# Designing a minibinder against a barstar domain protein

The target is a barstar (barnase inhibitor) domain-containing protein from Flavobacteriaceae.

Target sequence: MNYQGIVLFNNVDHFDKAINNYEDNDAKIIEFDIEEISNSQQLHFELKSRLYLPSYYNNTFESLLECMLEYEIDEDGLVLIFEQMDKLPFKNLYSLLDVFATVAKAKQEEGLKFVVLAQVDNAYFKLYKPLNTPDFICWNEKEKK

Starting binder sequence: NPIKITEEEAEELGRALFDYLWDLMEEAEEQEEEFGEEYVDAVDDITNDIMDDFNILIDELLQ

Here is the predicted structure of the unmutated complex.
């Protein structure tokens, strides 16, 4: 897998296979529990907890971007995993993806691999507003739209 | 269903709704000190319900 940034999956078998491939290549894997997230407070709690974000993280997407830009990624890379990501509240979903795409661009410029594997249930999933860093989100090759 | 819309029409409608609900939510958040957390939570719930219902409807109309 040669991805950088956000990779969308509609097919669960392709998603699971991608996860296994990254695990086999010693990438650091962090999986998020979307079923427990129904508002911004729960989202930021999950992010802080799973990523071990520092105490200055103030539960904003601005703070998330700051923390993730400084997040240490080793030579094997970092992979974040979101199942059913299209169940997030729409404003949270857009803001989170926008942060991740921006981080992916910054990390690529440092020669560091940062990938977000995002499975969505809706085959017609669309971001109605383009991300500010639009080149760092794509559909998985086998699901090409 | 005899009524179908194009992907372009769905994206235009979706973007308009997205922008409107986003602005509505930001306005609610600015008003929290005056109207309280329960007001903000109610607006948050309603805006997300509307967006979710729209996405379900669009998926049906594109097919």
């Amino acid at each position: 897998m040669n991805y950088q940034g956000i990779v969308l999956f509609n097919n669960v078998d392709h998603f699971d296979k991608a996860i296994n491939n990254y695990e086999d290549n010693d990438a650091k894997i962090i999986e998020f529990d979307i079923e427990e997230i129904s508002n911004s407070q729960q989202l930021h709690f999950e992010l802080k907890s799973r990523l071990y974000l520092p105490s200055y993280y103030n539960n904003t997407f601005e703070s998330l971007l700051e923390c993730m830009l400084e997040y240490e990624i080793d030579e094997d890379g970092l992979v974040l995993i979101f199942e059913q990501m299209d169940k997030l509240p729409f404003k949270n979903l857009y803001s989170l993806l926008d942060v991740f795409a921006t981080v992916a661009k910054a990390k690529q410029e440092e020669g560091l691999k940062f990938v977000v594997l995002a499975q969505v249930d809706n085959a017609y999933f669309k971001l109605y507003k383009p991300l500010n860093t639009p080149d760092f989100i794509c559909w998985n090759e086998k699901e090409k739209k | 269903n005899p009524i179908k819309i194009t992907e372009e029409e769905a994206e235009e409608l979706g973007r308009a709704l997205f922008d409107y609900l986003w602005d509505l939510m930001e306005e609610a958040e600015e008003q929290e000190e005056e109207f309280g957390e329960e007001y903000v939570d109610a607006v948050d719930d309603i805006t997300n319900d509307i967006m979710d219902d729209f996405n379900i409807l669009i998926d049906e109309l594109l097919q």

The structures and effects on binding described here are computed, so they are plausible estimates and not measurements.

## Around target Lys126, Lys129 and Phe90

The first mutant combines Glu7Arg and Phe18Ile in the binder's first helix. Glu7 forms a salt bridge with target Lys126, and Phe18 rests against target Phe90, Tyr94 and Lys129. The predicted effect is strongly negative, so the starting design remains the running best. Ile18 keeps the same neighbors, but Arg7 puts a positive charge beside the target's Lys126. Repulsion probably contributes, although the smaller side chain at position 18 may also cost something.

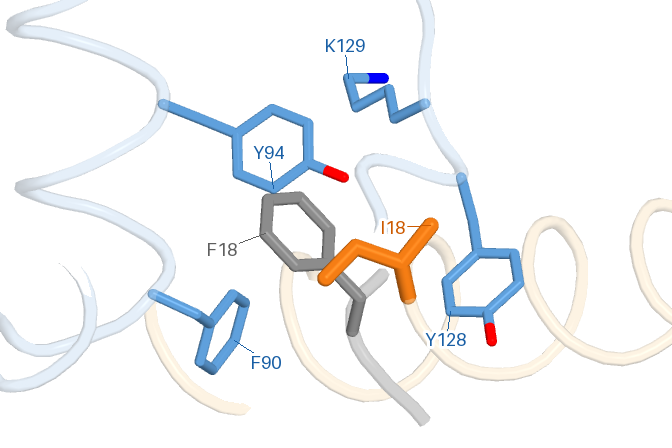
Phe18Ile beside target Phe90, Tyr94, Tyr128 and Lys129, with the old side chain gray, the new one orange and target residues blue. Dashes in these pictures mark polar contacts in a single prediction; some don't hold up in repeat predictions, and the text doesn't count them.

Glu7Ser and Arg15Tyr change the same glutamate and an arginine lying against target Tyr128 and Lys129. The pair is computed to be unfavorable. Ser7 makes no lasting contact, Tyr15 meets target Lys129 and Pro130, and binder Asn55 gains contact with target Tyr124. These additions apparently cannot replace the salt bridge and the arginine's packing.

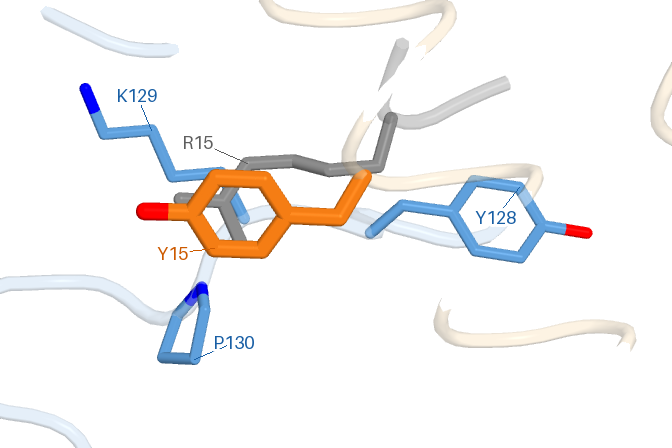
Arg15Tyr with target Tyr128, Lys129 and Pro130.

In the second helix, Asn48Phe comes with Met51Ile. Asn48 touches target Pro89 and Phe90 and hydrogen bonds to the latter's backbone, while Met51 spans target Phe90 and Tyr128. This mutant is predicted to destabilize the complex. Phe48 lies against target Lys87 instead, and Ile51 reaches only target Phe90. Despite new contacts elsewhere, the lost hydrogen bond and shorter reach are likely costs.

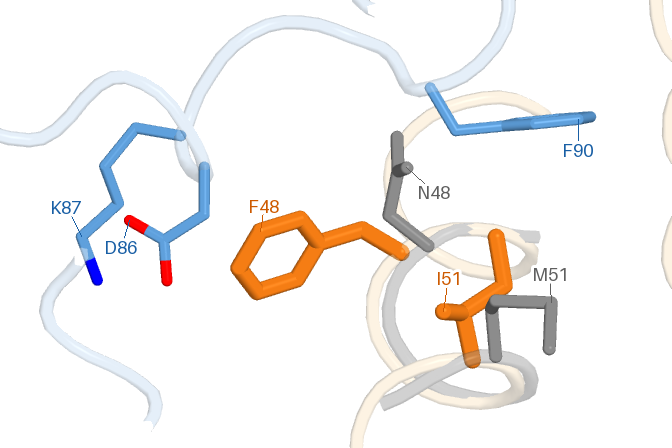
Asn48Phe and Met51Ile near target Asp86, Lys87 and Phe90, with the old binder laid onto the new pose.

Glu11Arg and Arg15Asn replace another salt bridge partner of target Lys126 and the arginine beside target Tyr128 and Lys129. The predicted effect is negative. Arg11 merely grazes target Tyr128, and Asn15 hardly reaches the arginine's former partners. Reversing one charge and shortening the other side chain plausibly loosens this end of the helix.

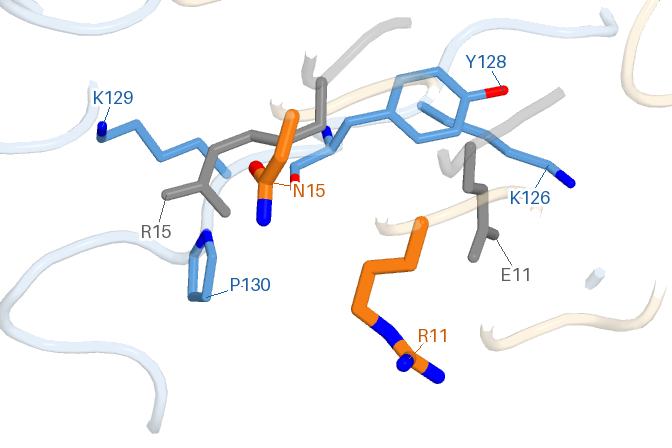
Arg15Asn and Glu11Arg with target Lys126, Tyr128, Lys129 and Pro130.

Arg15Phe changes that arginine again, alongside Glu26Ile, which replaces a glutamate resting on target Lys91. Together they are predicted to be harmful. Phe15 keeps target Lys129 but loses target Tyr128, which binder Phe18 now touches, and Ile26 only brushes target Lys91. A branched hydrocarbon may be a poor partner for that lysine, though its effect cannot be separated from the arginine's removal.

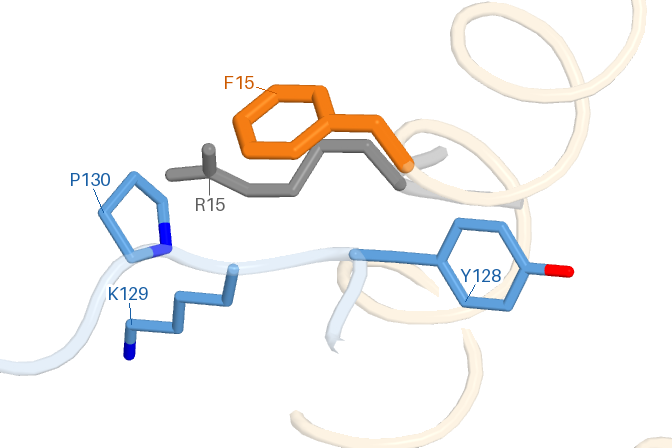
Arg15Phe beside target Tyr128, Lys129 and Pro130.

Leu13Ile and Trp22Phe alter a leucine with no stable target contact and a tryptophan set against target Phe90, Lys91 and Tyr94. The mutations are predicted to be harmless but bring no gain, and they are not kept. Ile13 stays out of the interface, while Phe22 retains the tryptophan's partners. A smaller aromatic ring seems sufficient here.

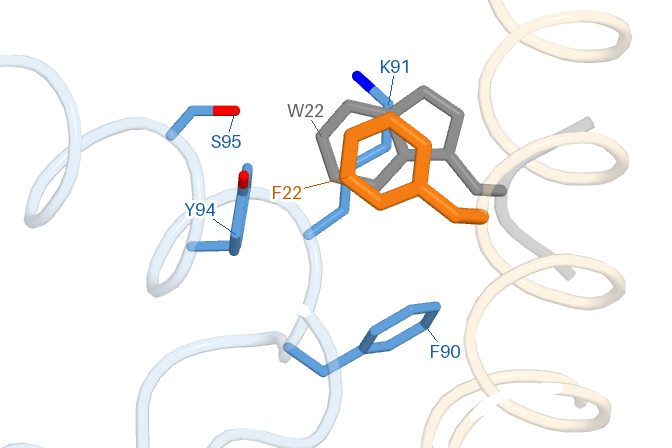
Trp22Phe among target Phe90, Lys91, Tyr94 and Ser95.

Glu11Lys and Asn48Leu replace a salt bridge partner of target Lys126 and the amide bonded to the backbone of target Phe90. The result is computed to be highly unfavorable. No reliable binding arrangement emerges, so new contacts cannot be described. Chemistry suggests two problems: lysine would face a like charge, and leucine's side chain cannot hydrogen bond.

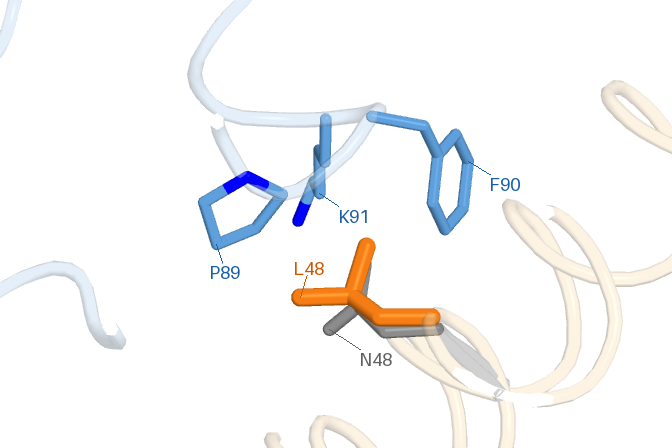
Asn48Leu near target Pro89, Phe90 and Lys91, with the mutant laid onto the earlier design's pose.

## The periphery and target Tyr124 and Tyr128

Glu37Gln and Asp52His replace two acidic residues of the second helix, neither in steady contact with the target. The predicted effect is positive, and this mutant becomes the running best. Neither new residue makes a steady contact either, so contacts do not explain the gain. The binder's reduced negative charge is one possible cause.

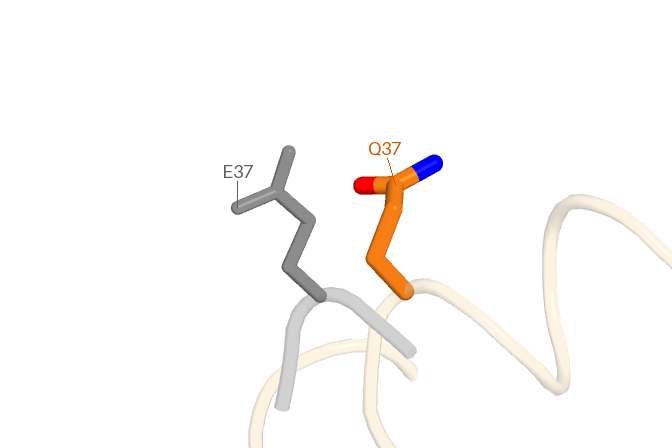
Glu37Gln, with no target residue close enough to be drawn.

Ala10Phe enlarges a residue that lightly touches target Tyr124 and Tyr128, while Phe54Ile replaces a ring lying against the latter. The combination is predicted to destabilize the complex. Phe10 only skims target Tyr128, and Ile54 still touches it. Isoleucine may fit the tyrosine less well than a flat ring does, and the added bulk at position 10 finds little to hold.

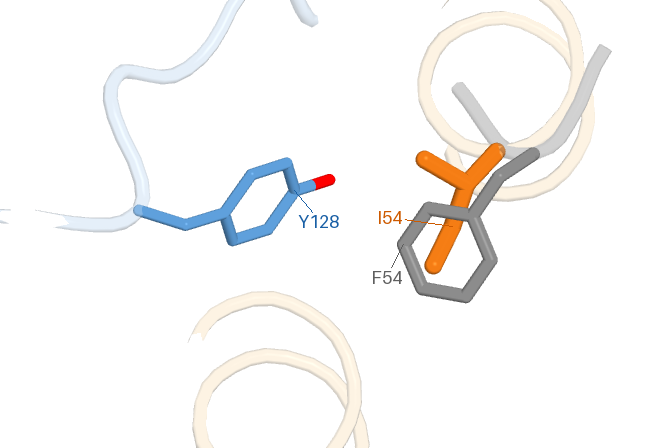
Phe54Ile beside target Tyr128.

Pro2Leu changes a loop residue outside the interface, and Arg15Glu reverses the charge next to target Tyr128 and Lys129. This mutant is computed to be unfavorable. Leu2 stays uninvolved, and binder Glu15 and Asp19 both form salt bridges with target Lys129, but binder Ile58 and Leu62 lose target Tyr124. The charge pairing may come at the expense of packing on the other helix.

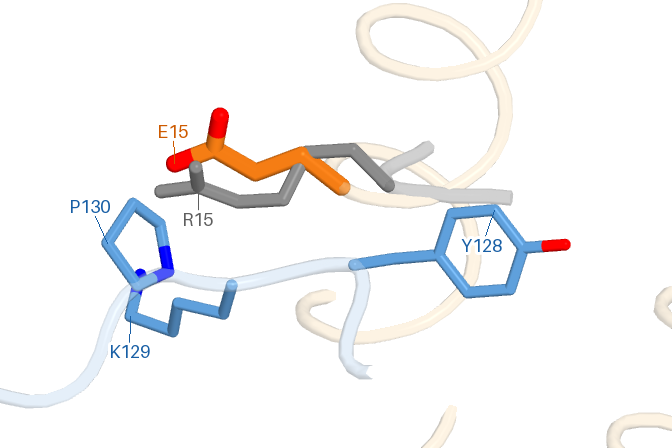
Arg15Glu with target Tyr128, Lys129 and Pro130.

Phe18Ile returns, now with Asp59Phe. Phe18 contacts target Phe90, Tyr94 and Lys129, and Asp59 contacts target Tyr124. The pair is predicted to be harmful. Phe59 covers target Ala123 and Tyr124, but Ile18 loses target Lys129 and binder Arg15 loses target Tyr128. Both mutants containing Ile18 fare poorly, which suggests an awkward fit without isolating it.

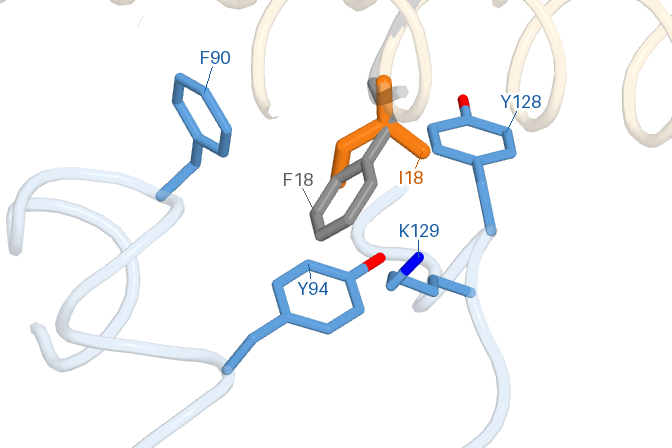
Phe18Ile among target Phe90, Tyr94, Tyr128 and Lys129.

Asn55Met and Asp59Glu change an asparagine hydrogen bonded to target Tyr128 and the aspartate beside target Tyr124. They are predicted to stabilize the complex, and both join the running best. Met55 reaches target Phe125, while Glu59 stays against target Tyr124. Fitting a flexible, nonpolar methionine against an aromatic ring may outweigh the lost hydrogen bond and the packing given up by binder Arg15, Ile58 and Leu62.

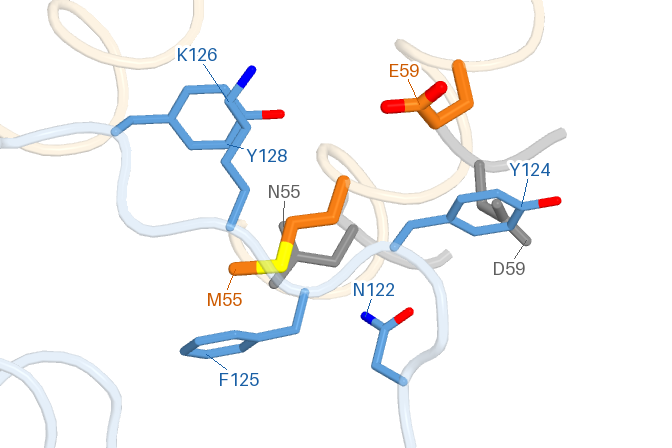
Asn55Met and Asp59Glu with target Asn122, Tyr124, Phe125 and Tyr128.

Leu21Asp and Phe54His put polar groups where the binder meets target Phe90 and Tyr128, respectively. The predicted effect is negative. Asp21 stays against target Phe90, but His54 has no lasting partner, and binder Trp22, Asn48 and Met51 each lose some packing. Although binder His52 gains hydrogen bonds, these aromatic surfaces probably prefer nonpolar partners at positions 21 and 54.

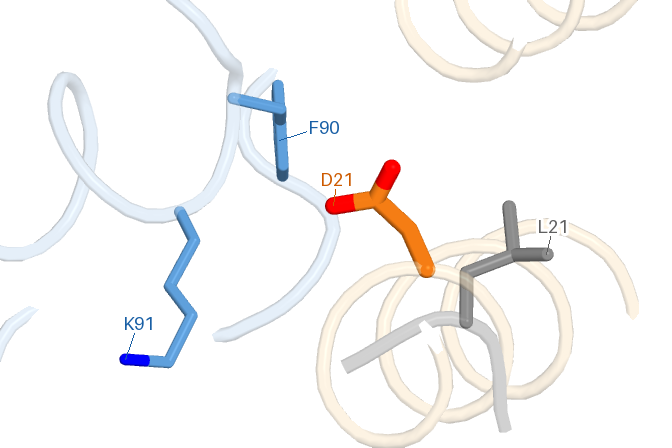
Leu21Asp beside target Phe90 and Lys91.

## Between target Lys126 and Lys91

Glu11Gln and Glu26Thr neutralize a glutamate paired with target Lys126 and another resting on target Lys91. The mutations are predicted to be helpful and are carried forward. Gln11 hydrogen bonds to target Lys126 and to the backbone of target Tyr128, also lying against that tyrosine. Thr26 hydrogen bonds to target Lys91. Neutral polar groups appear to suit these positions, and glutamine can both donate and accept hydrogen bonds without repelling a lysine.

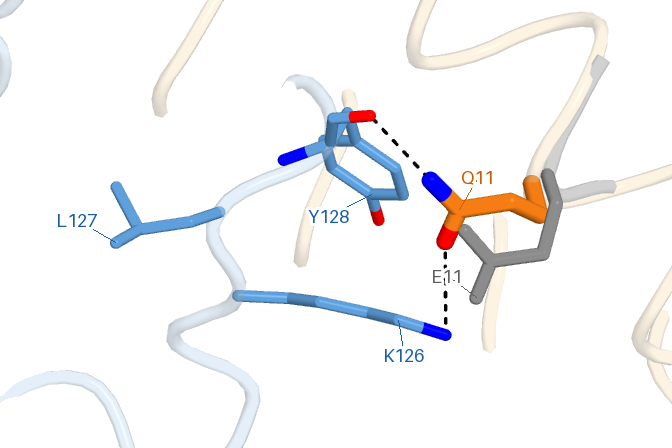
Glu11Gln with target Lys126, Leu127 and Tyr128.

The next mutant carries Phe18Leu, Asp44Glu and Phe54Leu. Phe18 touches target Phe90, Tyr94 and Lys129, Asp44 touches target Pro89, and Phe54 touches target Tyr128. The set is computed to be unfavorable. Leu18 and Glu44 keep the old partners, and Leu18 adds target Tyr128, but Leu54 falls out of contact and binder Gln11 loses its bond to target Lys126. Those losses are plausible causes, consistent with a preference for phenylalanine at position 54.

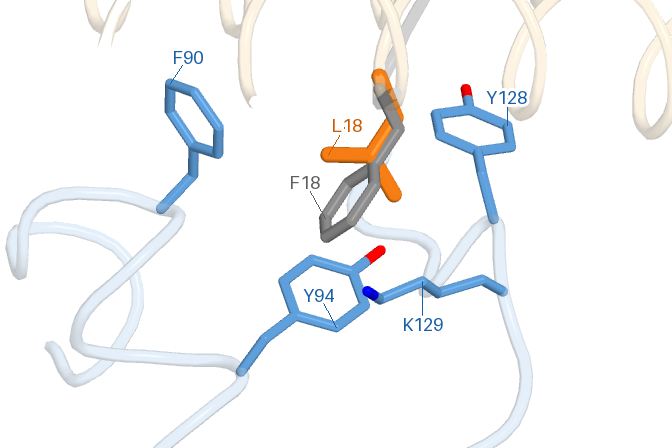
Phe18Leu among target Phe90, Tyr94, Tyr128 and Lys129.

Tyr20Phe, Met25Val and Glu59Asn alter, in turn, a residue outside the interface, a neighbor of target Lys91 and a neighbor of target Tyr124. This combination is computed to be favorable and becomes the running best. Contacts at the mutated positions are unchanged, but binder His52 now hydrogen bonds to target Asn122 and the backbone of target Asp86. The benefit may therefore be indirect, and no single mutation can be credited.

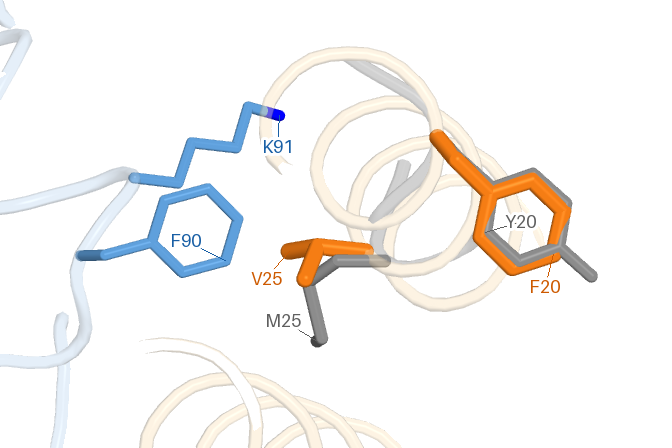
Met25Val and Tyr20Phe, shown with target Phe90 and Lys91.

## The target backbone near Phe90 and Tyr128

Phe18Glu, Asn48Thr and Ile58Met come together. Phe18 sits among target Phe90, Tyr94 and Lys129, Asn48 touches target Pro89 and bonds to the backbone of target Phe90, and Ile58 grazes target Tyr128. The predicted effect is about neutral, and the running best stands. Thr48 and Met58 preserve the earlier contacts. Glu18 lies against target Phe90 and Tyr128 and hydrogen bonds to the target backbone at Tyr128 and Lys129. These bonds, unavailable to isoleucine or leucine, may compensate for the missing ring.

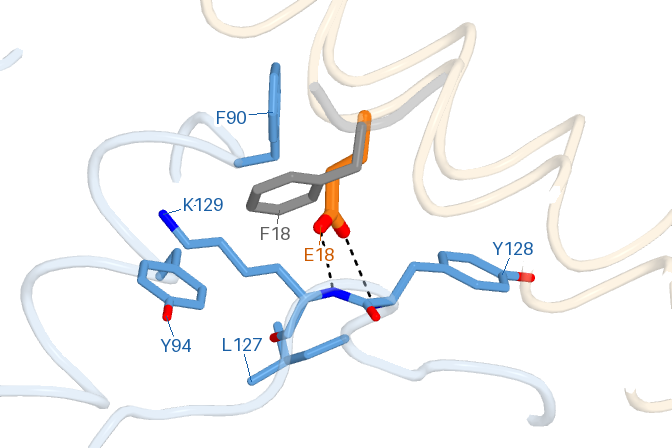
Phe18Glu with target Phe90, Tyr94, Tyr128 and Lys129.

Gly14Trp, Arg15Leu and Asn48Gln replace a glycine just within reach of target Tyr128, the arginine alongside target Lys129 and the asparagine bonded to the backbone of target Phe90. The mutant is predicted to destabilize the complex greatly. Trp14 meets target Tyr128, Leu15 keeps target Lys129, and Gln48 bonds to the target backbone at Asp86, Leu88 and Phe90. However, binder His52 loses its hold on target Asp86 and its packing against target Asn122. The larger side chains may disturb the overall fit even as they add contacts.

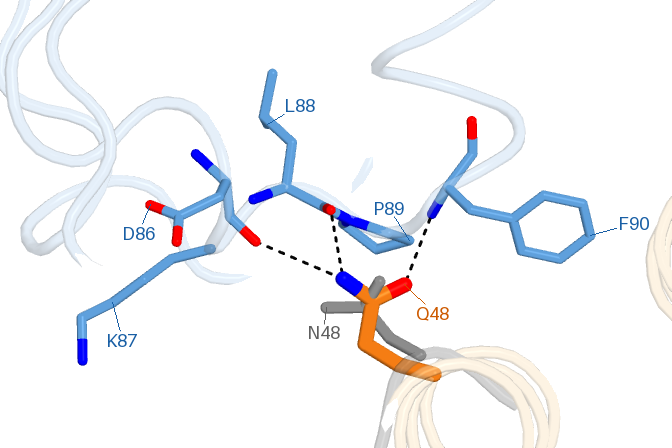
Asn48Gln beside target Asp86, Lys87, Leu88, Pro89 and Phe90.

## The interface as a whole

The best design overall carries Glu11Gln, Tyr20Phe, Met25Val, Glu26Thr, Glu37Gln, Asp52His, Asn55Met and Asp59Asn. Relative to the start, the predicted effect is strongly positive, and the interface is modelled with confidence.

Final binder sequence: NPIKITEEEAQELGRALFDFLWDLVTEAEEQEEEFGQEYVDAVDDITNDIMHDFMILINELLQ

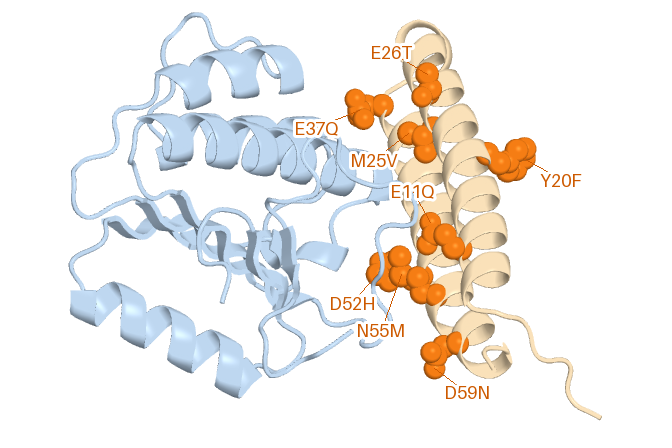
The final complex, with the target pale blue, the binder pale orange and side chains that differ from the start as orange spheres.

The predictions favor a binder that covers the target's aromatic residues with largely nonpolar side chains. Binder Phe18, Leu21, Trp22 and Met51 surround target Phe90, binder Met51 and Phe54 meet target Tyr128, and binder Met55 reaches target Tyr124 and Phe125. Phenylalanine appears acceptable at position 22, as does glutamate at 18 when it finds backbone hydrogen bonds.

Around this core, they favor well-placed polar groups: binder Glu7 and Gln11 for target Lys126, binder Thr26 and Glu29 for target Lys91, and binder His52 for target Asp86 and Asn122. Binder position 48 suits a short hydrogen-bonding residue, asparagine or threonine, directed at the backbone of target Phe90.

In the binder, the predictions discourage positive charge at 7 or 11, aspartate at 21, isoleucine or leucine at 18, hydrophobic or longer residues at 48, and replacement of Phe54. They also favor keeping Arg15, despite its like-charged neighbor on the target. Because every mutant combines mutations, each of these preferences remains an inference.